Client: The target is the DUF2153 domain-containing protein from Candidatus Bathyarchaeota archaeon.

Target sequence: MPPSARRLRGTEPPYTLVSSVNQNWIQRSENTLKRLRRLIETPDQDRLDLVRVMRFAFGALGQSLAGWMQWINSPEIMSTFTRDELEEMAKTIAGMVEQFIEYDIKITEEGMRKGLAKQRAAREGIRFVI

Starting minibinder: LSELKRMFIEGGEEFLRFAREVVPLLRELLRKSKAATEGDREIARSLKRDVDEFEKAFKRWAKKVRESD

This is the structural model for those sequences.
């Protein structure tokens, strides 16, 4: 019996959690791709629907990254890298998380700005009709 | 290679596969949608750049993990 298999059999929580999380976020990723492909074939014309789809994609990317990140914190992986390498790794991953949050904020702000501009144009159009 | 090291590599590869499939789907959606703004397209371009940069970093990390045995 291989040593890694015996060790995993003897320590329940890390292996069981990793296996369960692996199945969850991988399946969510596949479901997300199926949904995105379907939506592209029937694209929304509404700004709010577009924003919802983009936020859905950013959320799925974040969930996938979070699912992977749990293995980074293992002592075996952390002992493979120097302190400087671990700091660069953490900075890179935190930077991606910050970018997903920033994209979510930006797409929401674009939706509000465009909605307000459309509302303003409709008001001015009514004046001209009179 | 230990199980945890294998999971680290395989998990990162799964994230990248997902991310690299999402990017072109989002760009196609934004190309087809009349509600899309240039700001939206800039976000998608930035996302592609982020994924490309992460892939470079991940390949370095994965190489070091593989060589640590």
């Amino acid at each position: 019996m291989p040593p890694s298999a015996r060790r995993l059999r003897g320590t329940e929580p890390p292996y069981t959690l990793v296996s369960s999380v692996n199945q969850n976020w991988i399946q969510r990723s596949e479901n997300t791709l199926k949904r995105l492909r379907r939506l592209i074939e029937t694209p929304d014309q509404d700004r709010l629907d577009l924003v919802r789809v983009m936020r859905f994609a950013f959320g799925a990317l974040g969930q996938s990254l979070a699912g992977w990140m749990q293995w980074i914190n293992s002592p075996e992986i952390m002992s493979t890298f120097t302190r400087d390498e671990l700091e660069e790794m953490a900075k890179t991953i935190a930077g991606m998380v910050e970018q997903f949050i920033e994209y979510d904020i930006k797409i929401t702000e674009e939706g509000m700005r465009k909605g307000l501009a459309k509302q303003r144009a409709a008001r001015e159009g009514i004046r001209f009709v009179i | 290679l230990s199980e945890l090291k294998r999971m680290f590599i395989e998990g990162g590869e799964e994230f990248l596969r997902f991310a690299r499939e999402v990017v072109p789907l989002l760009r196609e959606l934004l190309r087809k949608s009349k509600a899309a703004t240039e700001g939206d397209r800039e976000i998608a371009r930035s996302l592609k750049r982020d994924v490309d940069e992460f892939e470079k970093a991940f390949k370095r990390w994965a190489k070091k993990v593989r060589e640590s045995d």

Consultant: Every structure and binding verdict here comes from computation rather than experiment.

Client: Should the binder replacements G11P+E28R+D50E+W61Y go into affinity maturation?

Consultant: No; they are predicted to undermine binding. In helix 2, the smaller Y61 gains a hydrogen bond to target E88 but gives up the tryptophan's packing on target W68, T92 and I93. R28 leaves target I40, and E50 loses the hydrogen bond to target Y103. Any of these could contribute.

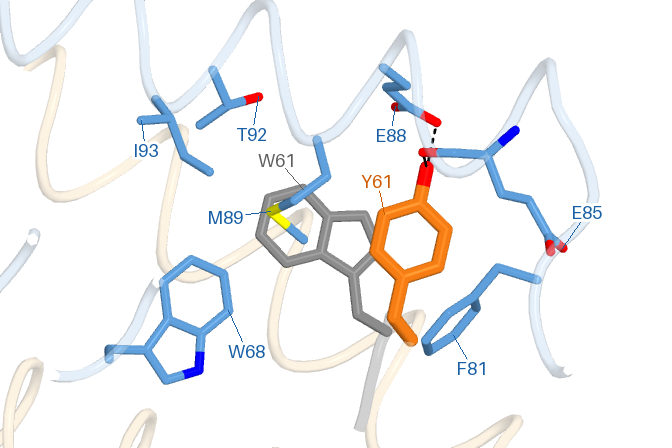
W61Y near target W68, E88 and I93, with the old side chain gray, the new one orange and target residues blue. The close-ups each come from a single predicted structure, whose polar contacts are dashed; a bond that most other predictions lack is treated as absent in the text.

Client: Is F8Q+F18A+L26A+L30F an improvement or a regression over the reference, our best design so far?

Consultant: A large predicted regression, and the binder shifts position. In helix 1, Q8 loses the ring's packing on target W68, I72 and I77, while A18 abandons the patch around target L33 and L61. Stripping two aromatics from largely nonpolar surfaces probably hurts, though neither is tested alone.

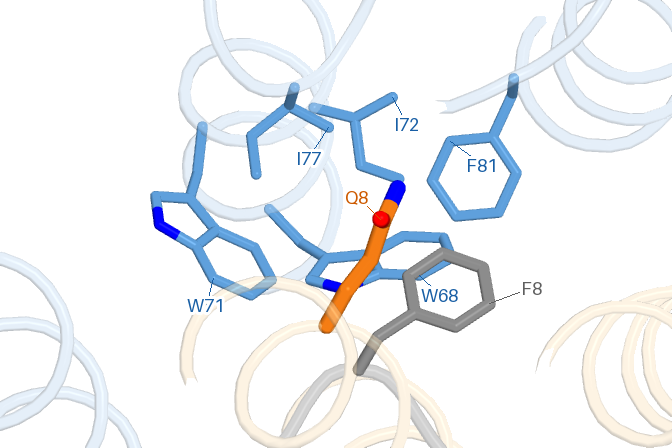
F8Q beside target W68, W71, I72 and I77.

Client: Which direction does binding move with A57T?

Consultant: Nowhere; it is predicted to stay flat. Binder A57 only grazes target T92, and threonine makes no lasting contact, so little seems at stake.

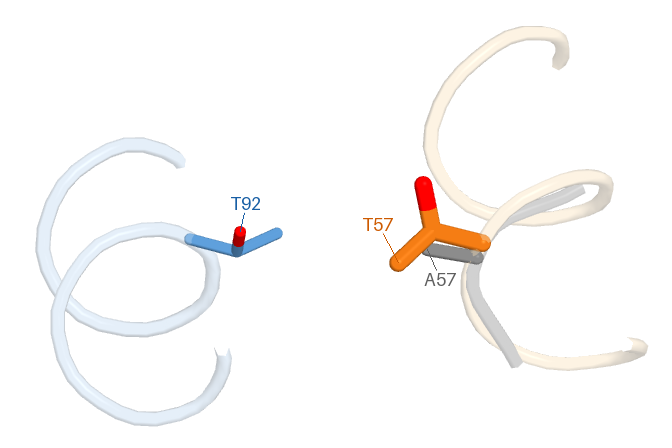
A57T near target T92.

Client: Does L25A+A36R+L47F+F54L belong in affinity maturation?

Consultant: It is optional; predicted binding is about unchanged. A25 keeps only target L36, and L54 only target M96, while F47 adds packing on target F58. Gains may offset losses. The start remains the reference.

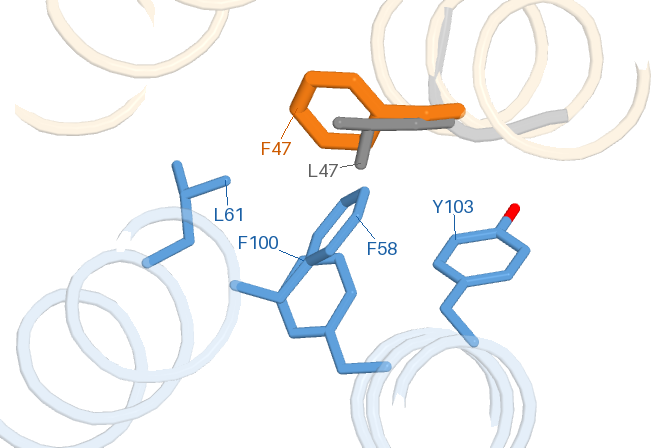
L47F among target F58, L61, F100 and Y103.

Client: Is F18S+L25F+V65T+S68Q a step forward or back?

Consultant: Back, by prediction. Small, polar S18 leaves the patch around target L33 and L61, as alanine did, and T65 loses valine's packing on target I77 and F81. Lost nonpolar contact is a plausible cause.

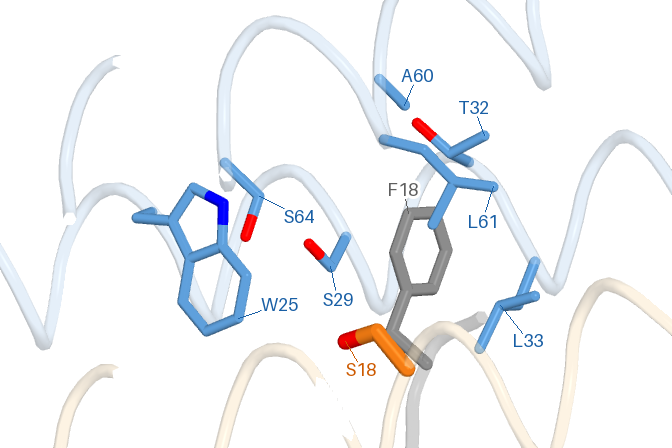
F18S near target W25, L33, L61 and S64.

Client: Where does A57V take binding?

Consultant: Nowhere, in the model. Valine skims target T92 just as alanine does, adding bulk without a real contact.

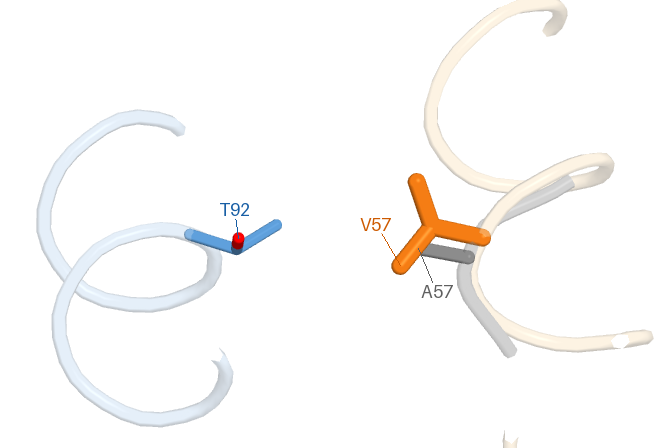
A57V near target T92.

Client: Should L26R go forward?

Consultant: No; it is predicted to undermine binding severely. Leucine in helix 1 rests on target A57, whereas arginine lies against target M54 and F58. It still makes contact, so the likely problem is burying a long, charged side chain on a nonpolar surface.

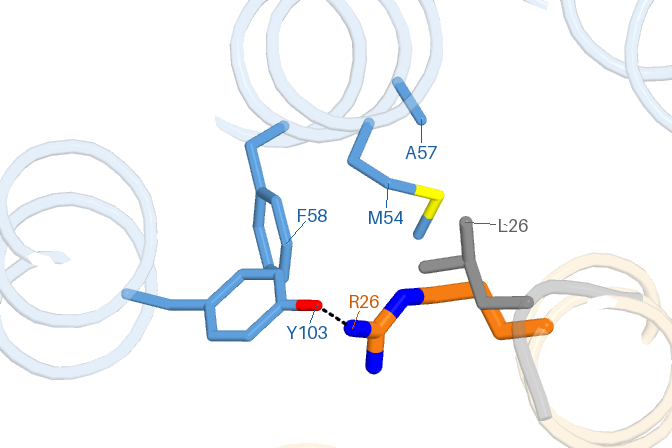
L26R beside target M54, A57 and F58.

Client: Is R17S+E21L+L30F+F54S an improvement or a regression?

Consultant: A predicted regression. L21 cannot form the salt bridge to target R37, and S54 loses target L65 and W68. Leucine at 54 lost those too in a neutral candidate, so the missing bridge or serine's polarity may matter more.

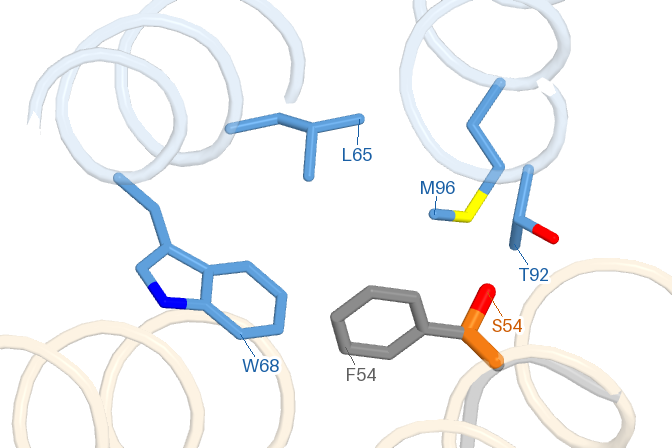
F54S near target L65, W68 and M96.

Client: Which way does binding go with E3Y+A19L+D40I+K64Y?

Consultant: It stays level in the prediction. Y3 reaches target L17, L19 packs on target L61 and M96, and I40 adds target L50. However, binder positions 40 and 64 lose their salt bridges to target R47 and E85, perhaps cancelling those gains.

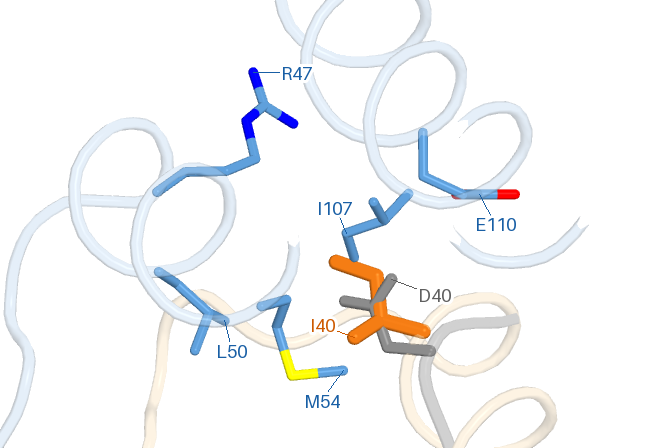
D40I among target R47, L50, M54 and I107.

Client: Should D40M go into affinity maturation?

Consultant: Yes; it is predicted to boost binding and becomes the reference. In helix 2, methionine trades the salt bridge with target R47 for packing on it, keeps target M54 and I107, and adds target L50. This mostly greasy site seems to suit a nonpolar side chain better than a charge.

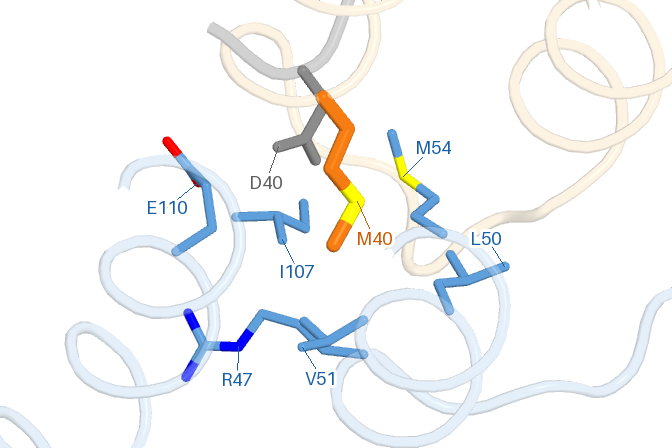
D40M among target R47, L50, M54 and I107.

Client: Does R20Y improve on that reference or fall behind?

Consultant: Neither; it is predicted to perform on par. Neither side chain at this helix 1 position holds a contact with the target.

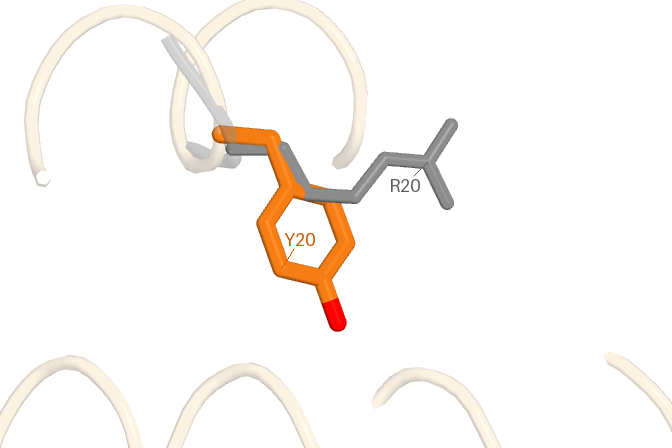
R20Y, with no target residue close enough to draw.

Client: Which direction does binding move with F8H+E21T+L29V+K64R?

Consultant: Sharply downward, by prediction. H8 keeps the backbone hydrogen bond to target W68 but loses target I72 and M89. T21 drops the salt bridge to target R37, and the shorter V29 no longer reaches target L39 or L50. The damage may be shared.

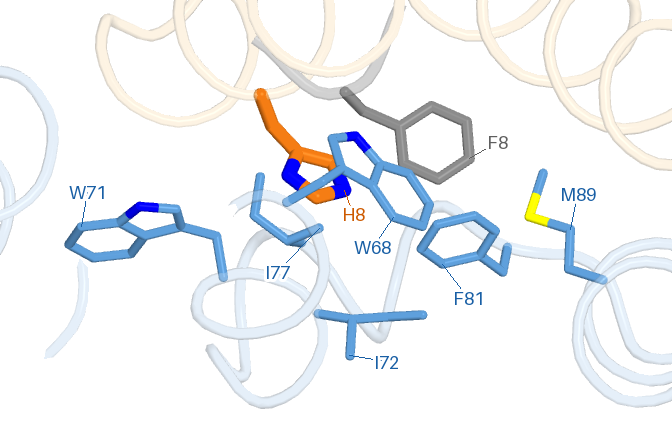
F8H among target W68, W71, I72 and M89.

Client: Is G11L+G12W+E21F+L26Y worth carrying forward?

Consultant: No; predicted binding falls steeply. L11 and W12 add packing around target W68, and Y26 spreads onto target L36, A57 and F58, while F21 forfeits the bridge to target R37. The added contacts don't explain the fall; so much bulk, partly replacing glycines, may crowd the interface.

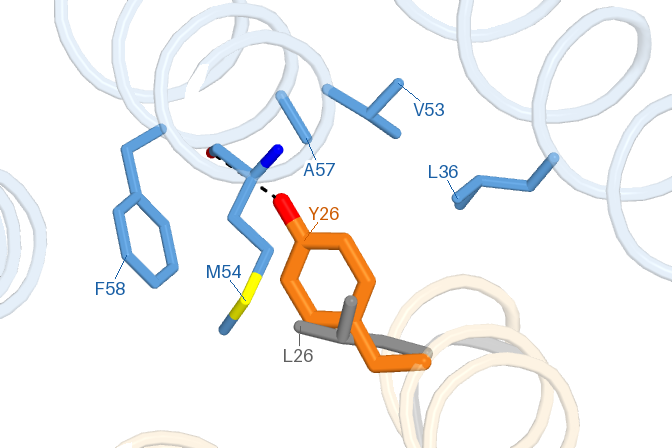
L26Y beside target L36, M54, A57 and F58.

Client: Is L4A+P24E+M40Y+F58V a gain or a loss?

Consultant: Neither; the model puts it on par. Y40 retains target L50, M54 and I107 and hydrogen-bonds to the backbone of target G111, so an aromatic appears to fit. V58 still touches target W68, and E24 has no steady contact.

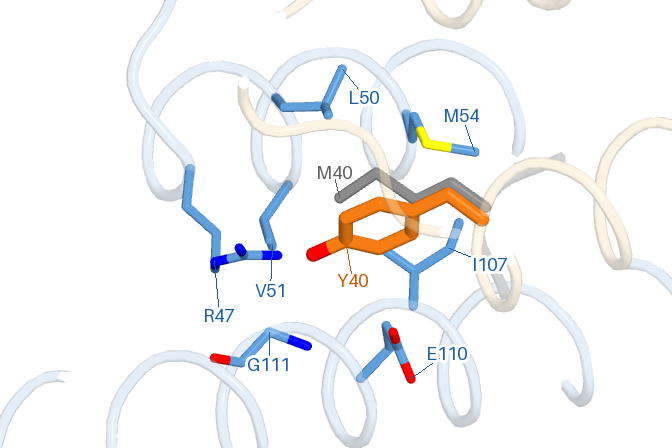
M40Y among target L50, M54, I107 and G111.

Client: Where does binding go with A57D?

Consultant: It is predicted to stay flat. Aspartate also just brushes target T92, so this peripheral position seems to tolerate even a charge.

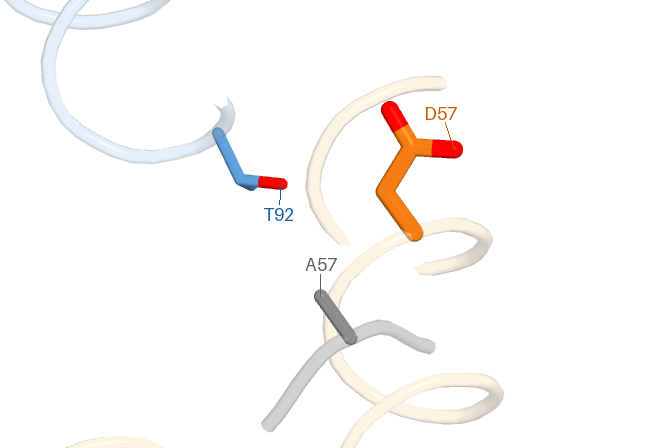
A57D near target T92.

Client: Should L4V+V22L+L47G+S68D go into affinity maturation?

Consultant: It is optional; computed binding seems unaffected. L22 packs on target L33, L36, A57 and L61, which valine only grazes in the reference. That may compensate for G47 losing its packing on target L61, F100 and Y103.

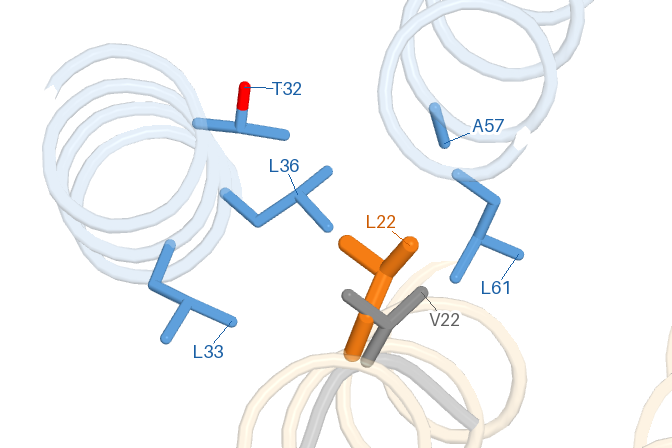
V22L among target L33, L36, A57 and L61.

Client: Is E3L+L4A+S33N+A57D an improvement or a regression?

Consultant: A predicted improvement, and the new reference. In the binder's loop, serine hydrogen-bonds to target Q45, whereas asparagine bonds to the backbone of both D44 and Q45; its longer amide plausibly suits that target loop. A4 moves from target W71 and E76 to L17 and I77, and L3 makes only glancing contact. A57D is neutral alone, but credit among the others cannot be assigned.

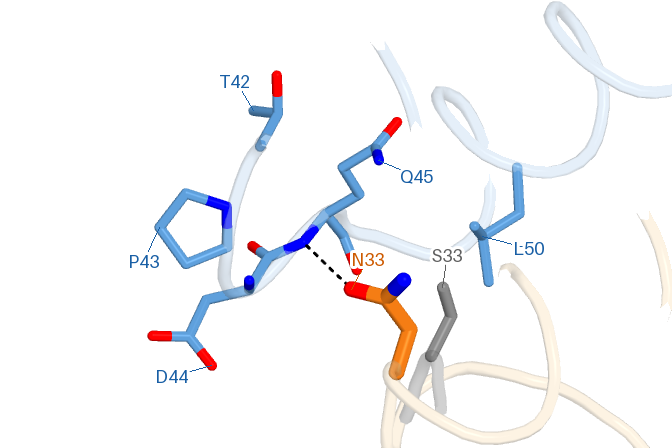
S33N beside target D44, Q45 and L50.

Client: Which direction does binding move with F15V+L47Y+D50N+K64M?

Consultant: Downward, in the prediction. The smaller V15 touches target W68 but loses L61 and F100, and M64 loses the salt bridge to target E88. Y47's added packing on target F58 and F100 apparently does not compensate.

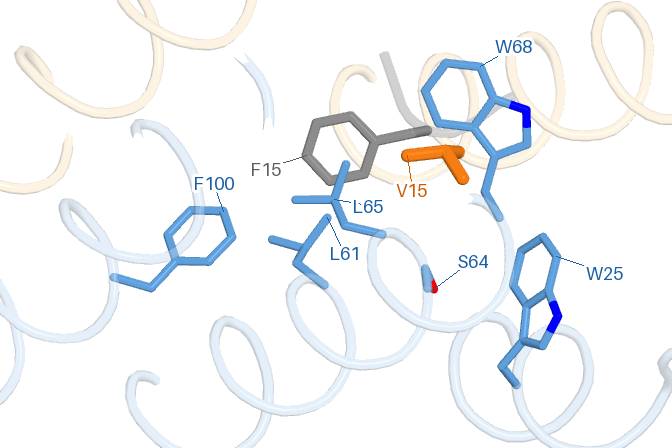
F15V near target L61, L65, W68 and F100.

Client: Which design is best overall?

Consultant: The one carrying D40M and then E3L+L4A+S33N+A57D. It is predicted to bind better than the start, with a confidently modelled interface.

Final sequence: LSLAKRMFIEGGEEFLRFAREVVPLLRELLRKNKAATEGMREIARSLKRDVDEFEKDFKRWAKKVRESD

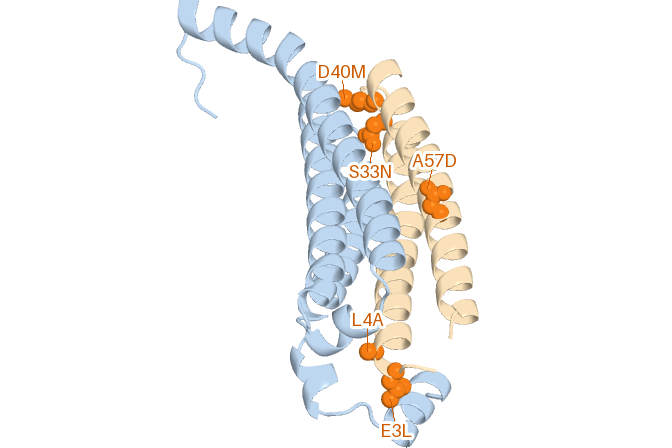
The final complex, with the target pale blue, the binder pale orange and side chains differing from the start as orange spheres.

Client: What does this target want from a binder?

Consultant: The predictions favor a broad nonpolar face across both helices. Binder F8 packs around target W68 and I77, F15 and F18 around target L61, and W61 against target F81 and M89. Candidates replacing these aromatics all fare worse, though always with other replacements present. The clearest single lessons are to keep leucine at binder 26, avoiding arginine, and to prefer methionine to aspartate at 40.

At the edges, the predictions favor binder E21 paired with target R37, and possibly N33 against the target's loop backbone. Binder positions 20 and 57 appear tolerant. Avoid charge on the greasy patches, shrinking the main aromatics, and adding bulk at 11, 12 and 26 together: more contact does not always mean better predicted binding.